# Substitutions in a minibinder against a barstar domain protein

The target was a barstar (barnase inhibitor) domain-containing protein from Propionibacteriales.

Target sequence: MVGPGGSSRAPRGSTTGPRTTTRRSRGSRGEGDVSGLAALLARRTPPGIYSWHAGFDVADVRHTVEHAGWAFAHVDGLTGQTKADFLRRVGEALDFPDWYGQNFDALADCLSDVDGGEGTVLLWDGWGPFAREAPRAFSVALSVLGGRVNADRGAPFAVLLRGEGPAVAGVEPLD

Starting minibinder: NYSPKMKKFMELTEQLKKQGKLSDSDIKKVKEIMDQVKGKSKEEQDKILKEHEDYDPDDLKYFLQ

The two are predicted to dock like this:
Amino acid sequence: MVGPGGSSRAPRGSTTGPRTTTRRSRGSRGEGDVSGLAALLARRTPPGIYSWHAGFDVADVRHTVEHAGWAFAHVDGLTGQTKADFLRRVGEALDFPDWYGQNFDALADCLSDVDGGEGTVLLWDGWGPFAREAPRAFSVALSVLGGRVNADRGAPFAVLLRGEGPAVAGVEPLD
Amino acid sequence: NYSPKMKKFMELTEQLKKQGKLSDSDIKKVKEIMDQVKGKSKEEQDKILKEHEDYDPDDLKYFLQ
Repeated sequence: MVGPGGSSRAPRGSTTGPRTTTRRSRGSRGEGDVSGLAALLARRTPPGIYSWHAGFDVADVRHTVEHAGWAFAHVDGLTGQTKADFLRRVGEALDFPDWYGQNFDALADCLSDVDGGEGTVLLWDGWGPFAREAPRAFSVALSVLGGRVNADRGAPFAVLLRGEGPAVAGVEPLD
Repeated sequence: NYSPKMKKFMELTEQLKKQGKLSDSDIKKVKEIMDQVKGKSKEEQDKILKEHEDYDPDDLKYFLQ
């Protein structure tokens, strides 16, 4: 299969010639033609908040999501573990306007305006420390994100929780 | 002598306590916050409350529903 796709957008001047290796599953894009992410992007799995433990580099995840016509946002929770860090970083990842007030009401308001073409995938790496240190605030964050995920209008919006953390009720694996 | 935000915190935590939604550690933390704000200006009360991120009254309202 396409493989790698058509082109790497990496700026390193990488010149990706076709390489024929027959053992490669469809993977990863590649390795996982039937991966949960692929099913989500093909709309075979509904939008949701899911746990996701695939070990792909963020750049590869971004490429896959964007190749499917979806917008991609990444929150790295390993480098900023507080409520304030999350609110700032999610606004940066989703490109919220300068007047975004970095509170949960403002997050809900700005999320209602997110329009990622075919849809949006928000990958949240390293969510566990926030969930342990401020479990109420984390629960509110999931409730606000869930409101956008379940909205009747707008393009699909999905959240992937990747990494170690406490059990979260109602969050199923994406596989 | 409490700020509006502290009054909201006190109301919401009392309601959550009556509903059985505060753990023993939550109850201890609420008492600690009340002790820290005792005798403080309204501005200092709000600063103290801000330092306890998991007890922000604006977030606590989500748990009464």

All structures and outcomes below were predicted by computer, and none was tested experimentally.

Design 1. Y55P was expected to reduce affinity relative to the starting binder. Tyr55, in a binder loop, had only grazed the target's Arg136, and with proline there the complex could not be modelled reliably. Proline restricts the backbone and may have disturbed the neighbouring Asp54, which bonded to the target's Arg136 and Ala137.

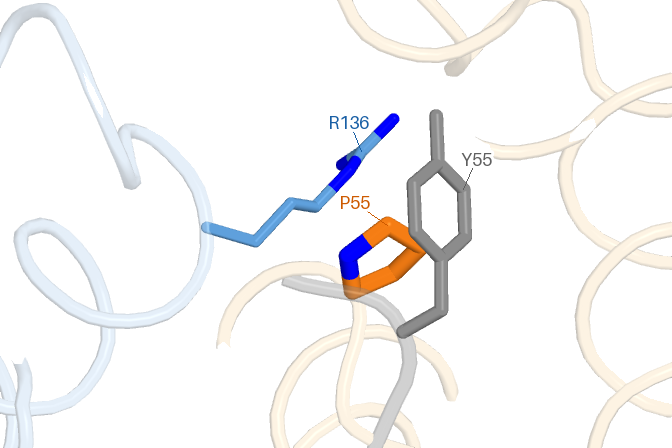
Y55P beside Arg136, with the old side chain in gray, the new one in orange and the target's residues in blue. Only one of the repeated predictions is pictured each time, with dashes for its possible hydrogen bonds; the text goes by what most predictions agree on, which may be fewer bonds.

Design 2. L60W+K61I+F63T, all in the binder's fourth helix, gave a poorer predicted binder with an uncertain position on the target. Leu60 had brushed the target's Arg136, Lys61 had formed a salt bridge with Asp105, and Phe63 had rested on Arg136, Ser139 and Val140. The added bulk, the lost charge or the smaller, more polar threonine could each have been responsible.

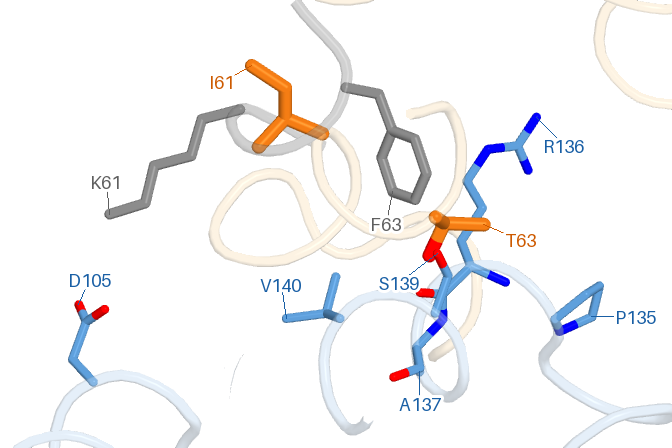
F63T and K61I laid onto the earlier pose, near the target's Asp105, Arg136, Ser139 and Val140.

Design 3. D59W came out behind in the prediction. The binder's Asp59 had paired with the target's Lys83 and lain against Phe104. Tryptophan cannot make that salt bridge and needs much more room, which may explain why no dependable binding arrangement emerged. The starting binder remained the best design so far.

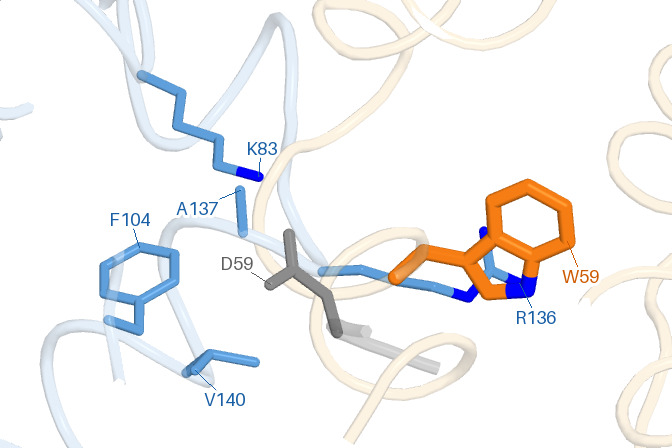
D59W laid onto the earlier pose, near the target's Lys83 and Phe104.

Design 4. F63L was expected to enhance affinity greatly. Leucine kept the contacts with the target's Ser139 and Val140 but no longer reached Arg136. Nearby, the binder's Asp59 now touched Val140, and the backbone of Tyr62 gained a hydrogen bond to Ser143. A smaller but still hydrophobic side chain probably let the fourth helix sit more snugly against the target's helix. This became the best design so far.

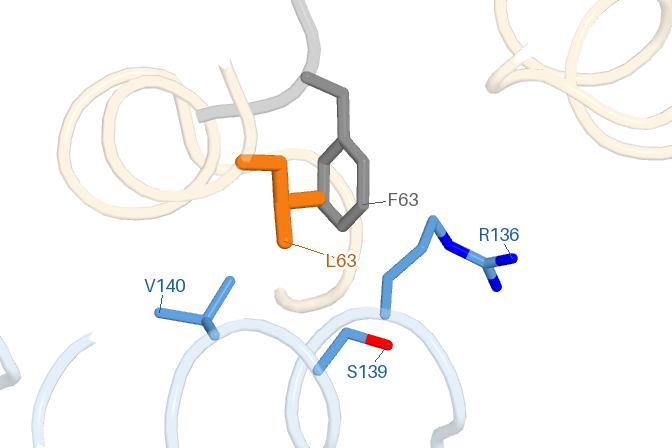
F63L with the target's Arg136, Ser139 and Val140.

Design 5. Q15K+K29E+D54E made a better predicted binder, and all three substitutions were kept. Binder positions 15 and 29 had no lasting target contact before or after. Asp54 had by now merely leaned on the target's Arg136, whereas the longer Glu54 added a salt bridge and a hydrogen bond to its backbone. The binder's Glu53 meanwhile stopped packing against Lys83. The extra reach of glutamate was a plausible cause, although it was not tested alone.

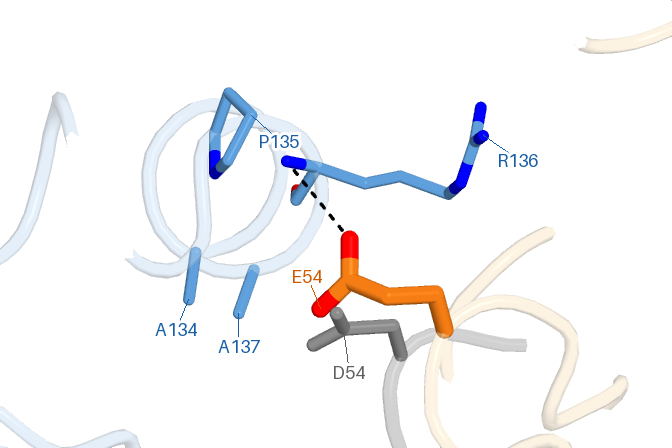
D54E beside the target's Ala134, Pro135, Arg136 and Ala137.

Design 6. E53G left predicted affinity about the same and was not kept. The binder's Glu53 had only skimmed the target's Lys83, and glycine made no persistent contact. Glu54 gained contacts with the target's Ala134 and Ala137, Leu63 lost a contact with Arg136, and Asp58 moved away from Asp105. The side chain at position 53 seemed to contribute little in this setting.

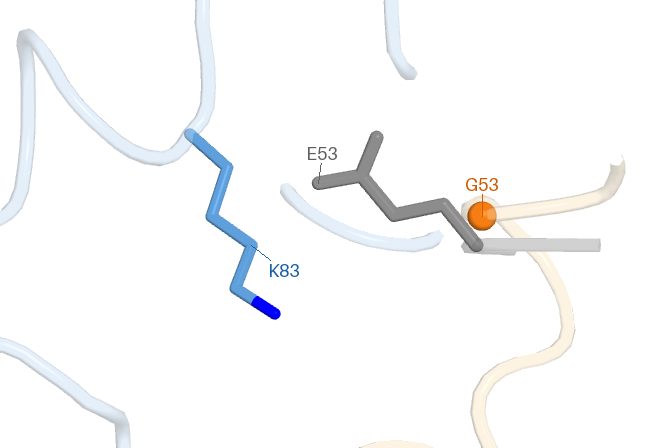
E53G near the target's Lys83.

Design 7. Y62V came out far behind in the prediction, with no trustworthy model of the complex. The binder's Tyr62 had lain against the target's Phe104, Asp105, Ala108, Val140 and Val144, hydrogen bonding to Asp105 and, through its own backbone, to Ser143. Valine is too short to span that largely nonpolar patch and has no hydroxyl. Since this substitution was made alone, it was good evidence that tyrosine anchored the modelled interface.

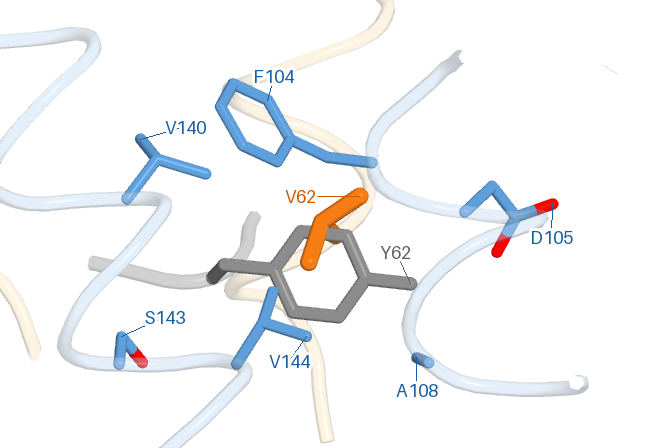
Y62V among the target's Phe104, Asp105, Ala108, Val140, Ser143 and Val144.

Design 8. T13A+K42E+E54D made no appreciable difference to predicted binding and was set aside. Binder positions 13 and 42 stayed clear of the target. Asp54 lost the salt bridge and packing that glutamate had made with the target's Arg136, leaving a backbone hydrogen bond. That this cost so little was a reason for caution in crediting Glu54 with the gain in design 5.

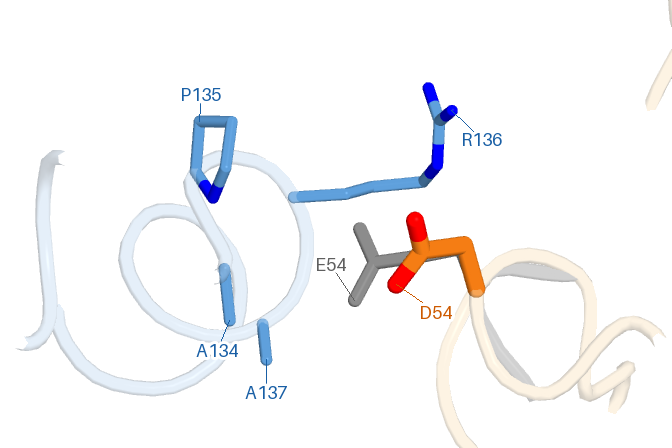
E54D beside the target's Ala134, Pro135, Arg136 and Ala137.

Design 9. D26E+L60Q+L63H was a much poorer predicted binder and could not be placed confidently. Asp26, in the binder's second helix, had formed a salt bridge with the target's Arg136. Leu60 had just reached that arginine, and Leu63 had lain on Arg136, Ser139 and Val140. Replacing both leucines with polar residues probably weakened the hydrophobic face of the fourth helix, though the longer acid at position 26 may also have mattered.

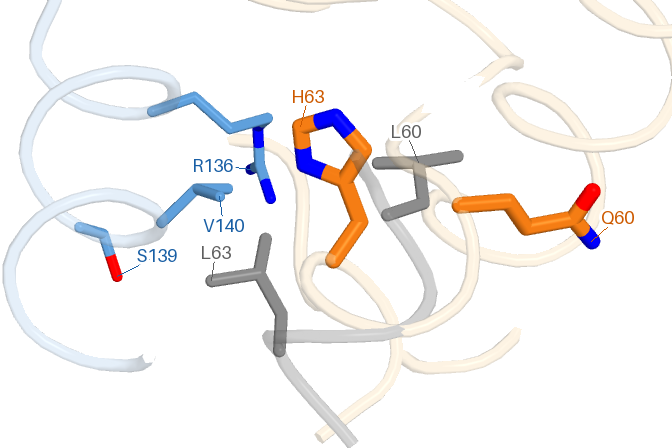
L63H and L60Q near the target's Arg136, Ser139 and Val140.

Design 10. E54A+D58E+L60F was expected to reduce affinity sharply, and its binding mode was unresolved. Alanine could not replace the salt bridge from the binder's Glu54 to the target's Arg136. Glu58 preserved a negative charge that had sat close to the target's Asp105, and Phe60 added bulk where leucine had grazed Arg136. Their separate effects could not be told apart.

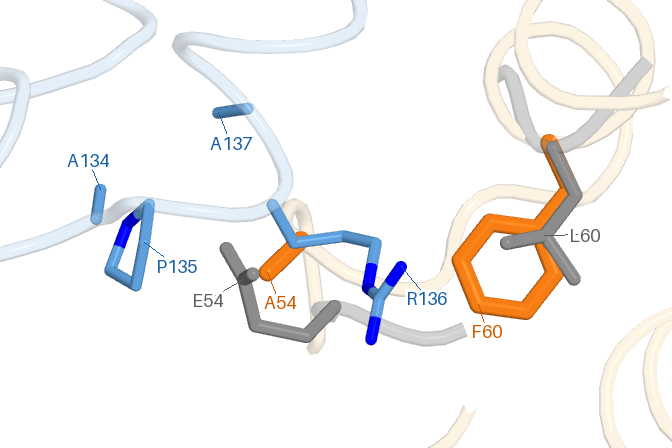
E54A and L60F near the target's Pro135, Arg136 and Ala137.

Design 11. With D58P, the binder fell far behind in the prediction. Proline removed the like-charge approach between the binder's Asp58 and the target's Asp105, which it only lightly touched. The binder's Asp26 even gained packing on Arg136, and Glu54 gained contacts with Ala134 and Ala137. The contacts therefore did not explain the result, but proline may have strained the fourth helix or removed a stabilizing role of the aspartate.

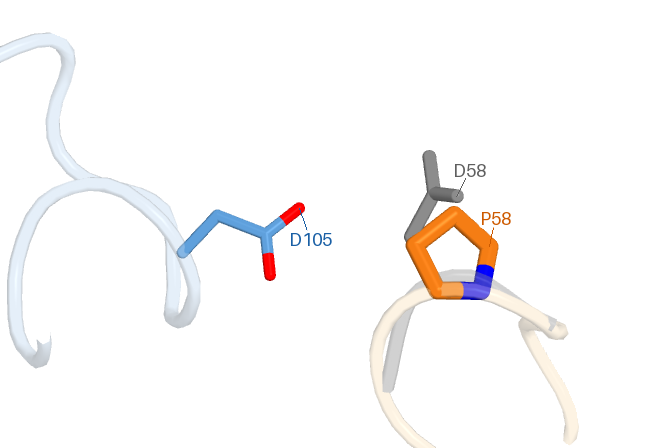
D58P near the target's Asp105.

Design 12. D26Q+E54D+Y55F gave a far poorer predicted binder. Gln26 still touched and hydrogen bonded to the target's Arg136, but being neutral it lost the salt bridge. Asp54 kept its own salt bridge there, and Phe55 packed on the arginine as tyrosine had. The binder's Asp56 also paired with the target's Lys83. Because design 8 had tolerated E54D, the lost charge at position 26 was a reasonable suspect, though the lost tyrosine hydroxyl could not be excluded.

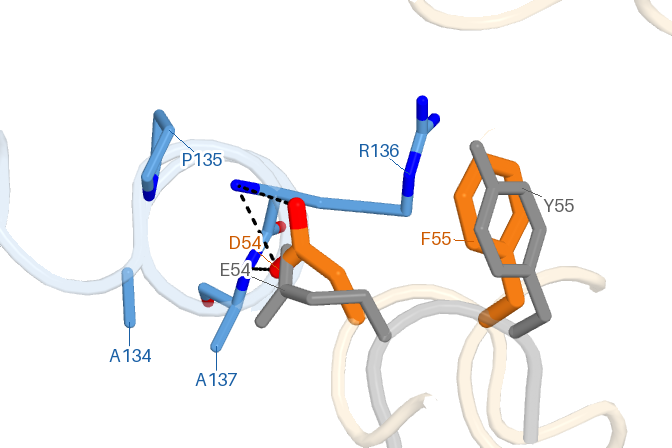
E54D and Y55F near the target's Pro135, Arg136 and Ala137.

Design 13. M6I+L12V+Y55P came out ahead in the prediction and replaced design 5 as the best design so far. Positions 6 and 12, in the binder's first helix, remained away from the target. Pro55 lay against the target's Arg136 and Ala137, where tyrosine had packed only on the arginine. The binder's Glu29 gained a salt bridge to Arg136, and Glu53 settled on Ala134. Its Asp59 left Lys83 and Val140 and approached the like-charged Asp105, while Leu63 drew away from Arg136. Proline had fared poorly in design 1, so its effect apparently depended on the rest of the sequence, whether the earlier substitutions or its two companions here.

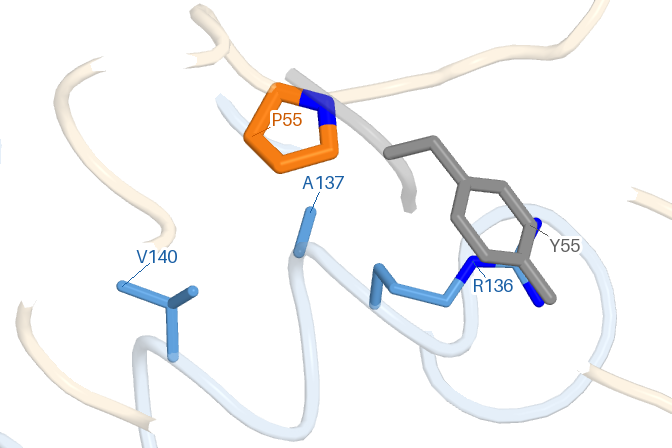
Y55P with the old binder laid onto the new pose, near the target's Arg136, Ala137 and Val140.

Design 14. K31I+E54D+L63F was expected to lower affinity considerably and yielded no reliable complex. The binder's Lys31 had not engaged the target, Glu54 had paired with the target's Arg136, and Leu63 had covered Ser139 and Val140. Restoring phenylalanine reversed the large gain of design 4, making it the likeliest cause, although the other substitutions may have contributed.

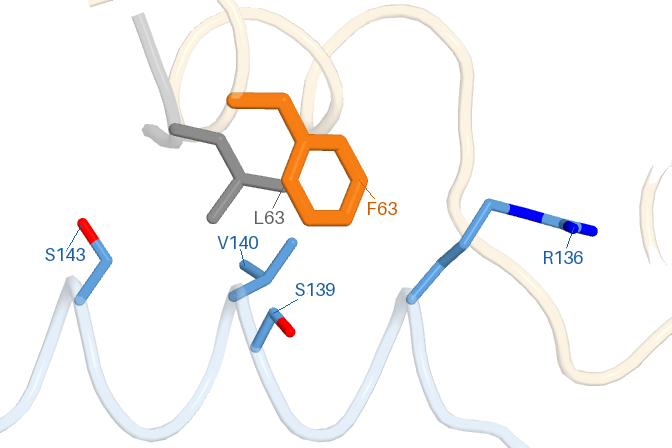
L63F near the target's Arg136, Ser139, Val140 and Ser143.

Design 15. E53I+D59K+L60M ended far behind in the prediction, its placement uncertain. The binder's Glu53 had touched the target's Glu133 and Ala134, Asp59 had lain on Phe104 near Asp105, and Leu60 had packed on Arg136. Lysine might have suited Asp105, but it could also have been repelled by the target's Lys83. With three substitutions together, no single cause could be assigned.

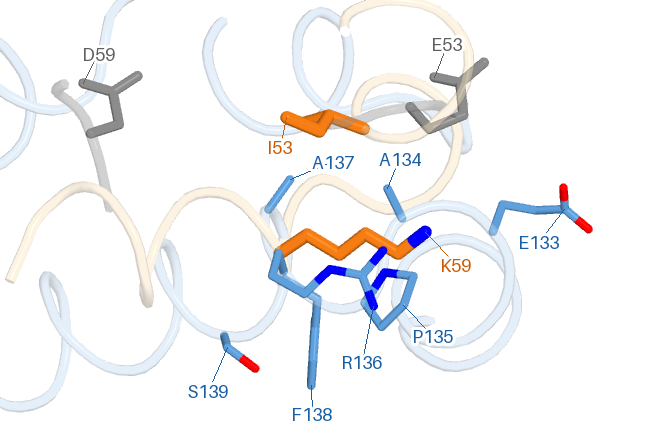
E53I and D59K laid onto the earlier pose, near the target's Glu133, Ala134 and Arg136.

Design 16. N1S was predicted to bind about as well as the best design so far and was not retained. Neither asparagine nor serine at the binder's amino terminus made a stable target contact, consistent with the lack of effect.

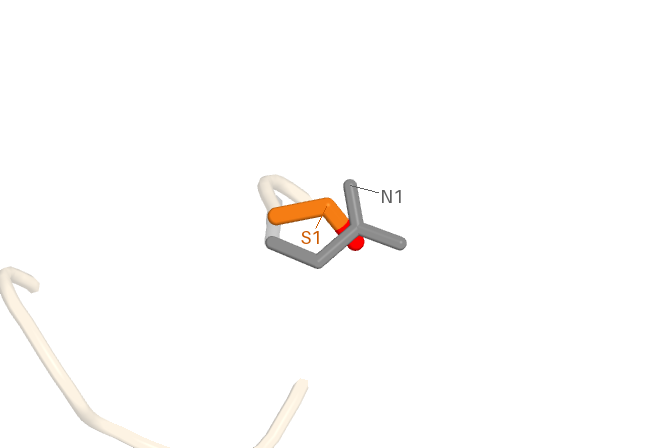
N1S, with no target residue close enough to be drawn.

Design 17. V30I was expected to enhance affinity and was kept. Neither residue at this position in the binder's second helix touched the target consistently, so contacts did not account for the gain. The extra carbon may have improved packing within the binder, steadying the helix that presented Asp26 and Glu29 to the target's Arg136.

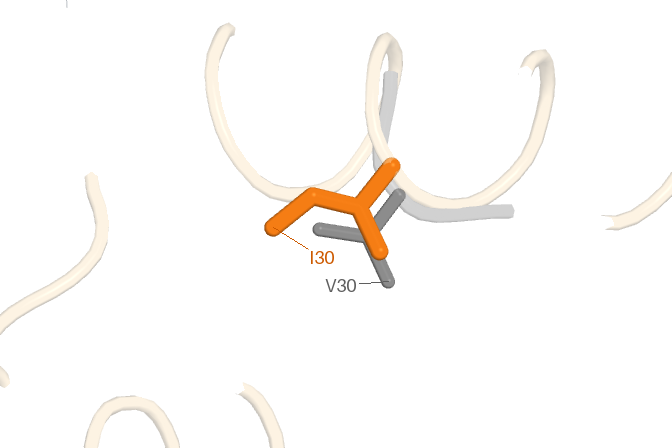
V30I, with no target residue near enough to be shown.

Design 17 was the best overall, a far better predicted binder than the start, with a confidently modelled interface. It carried M6I+L12V+Q15K+K29E+V30I+D54E+Y55P+F63L.

Final minibinder: NYSPKIKKFMEVTEKLKKQGKLSDSDIKEIKEIMDQVKGKSKEEQDKILKEHEEPDPDDLKYLLQ

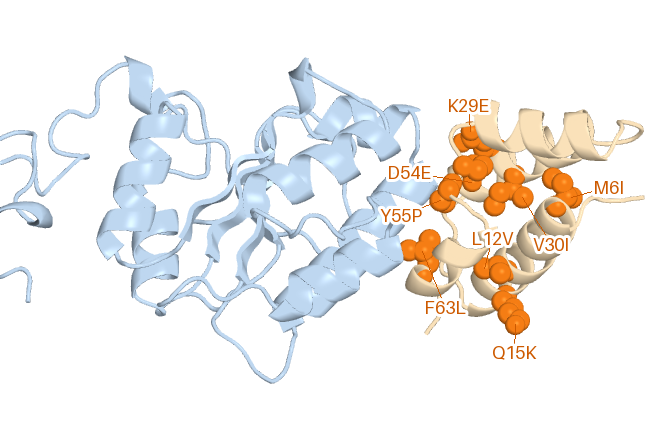
The whole final complex, with the target in pale blue, the binder in pale orange and the side chains that differ from the start as orange spheres.

The predictions favored a binder that engaged two neighbouring parts of this target. The first was the mostly nonpolar surface of Phe104, Ala108, Val140 and Val144, edged by Asp105, Ser139 and Ser143. It suited tyrosine at binder position 62, whose ring could cover the surface while the residue hydrogen bonded at its edges, and leucine rather than phenylalanine at 63. In the final model, the binder's Lys61 paired with Asp105 and its Asp59 rested on Phe104.

The second was the target's Arg136, which was best served by acidic side chains at binder positions 26, 29 and 54, with Leu60 and Pro55 packed alongside. Glutamate at 54 was not clearly superior to aspartate, and proline at 55 was favored only in the later sequence.

The predictions argued most directly against valine at binder position 62, phenylalanine at 63, proline at 58 and tryptophan at 59. Designs that removed the charge at 26, 54 or 61, replaced Leu60, or put a polar residue at 63 also fell behind, but always alongside other substitutions, so those warnings were less certain.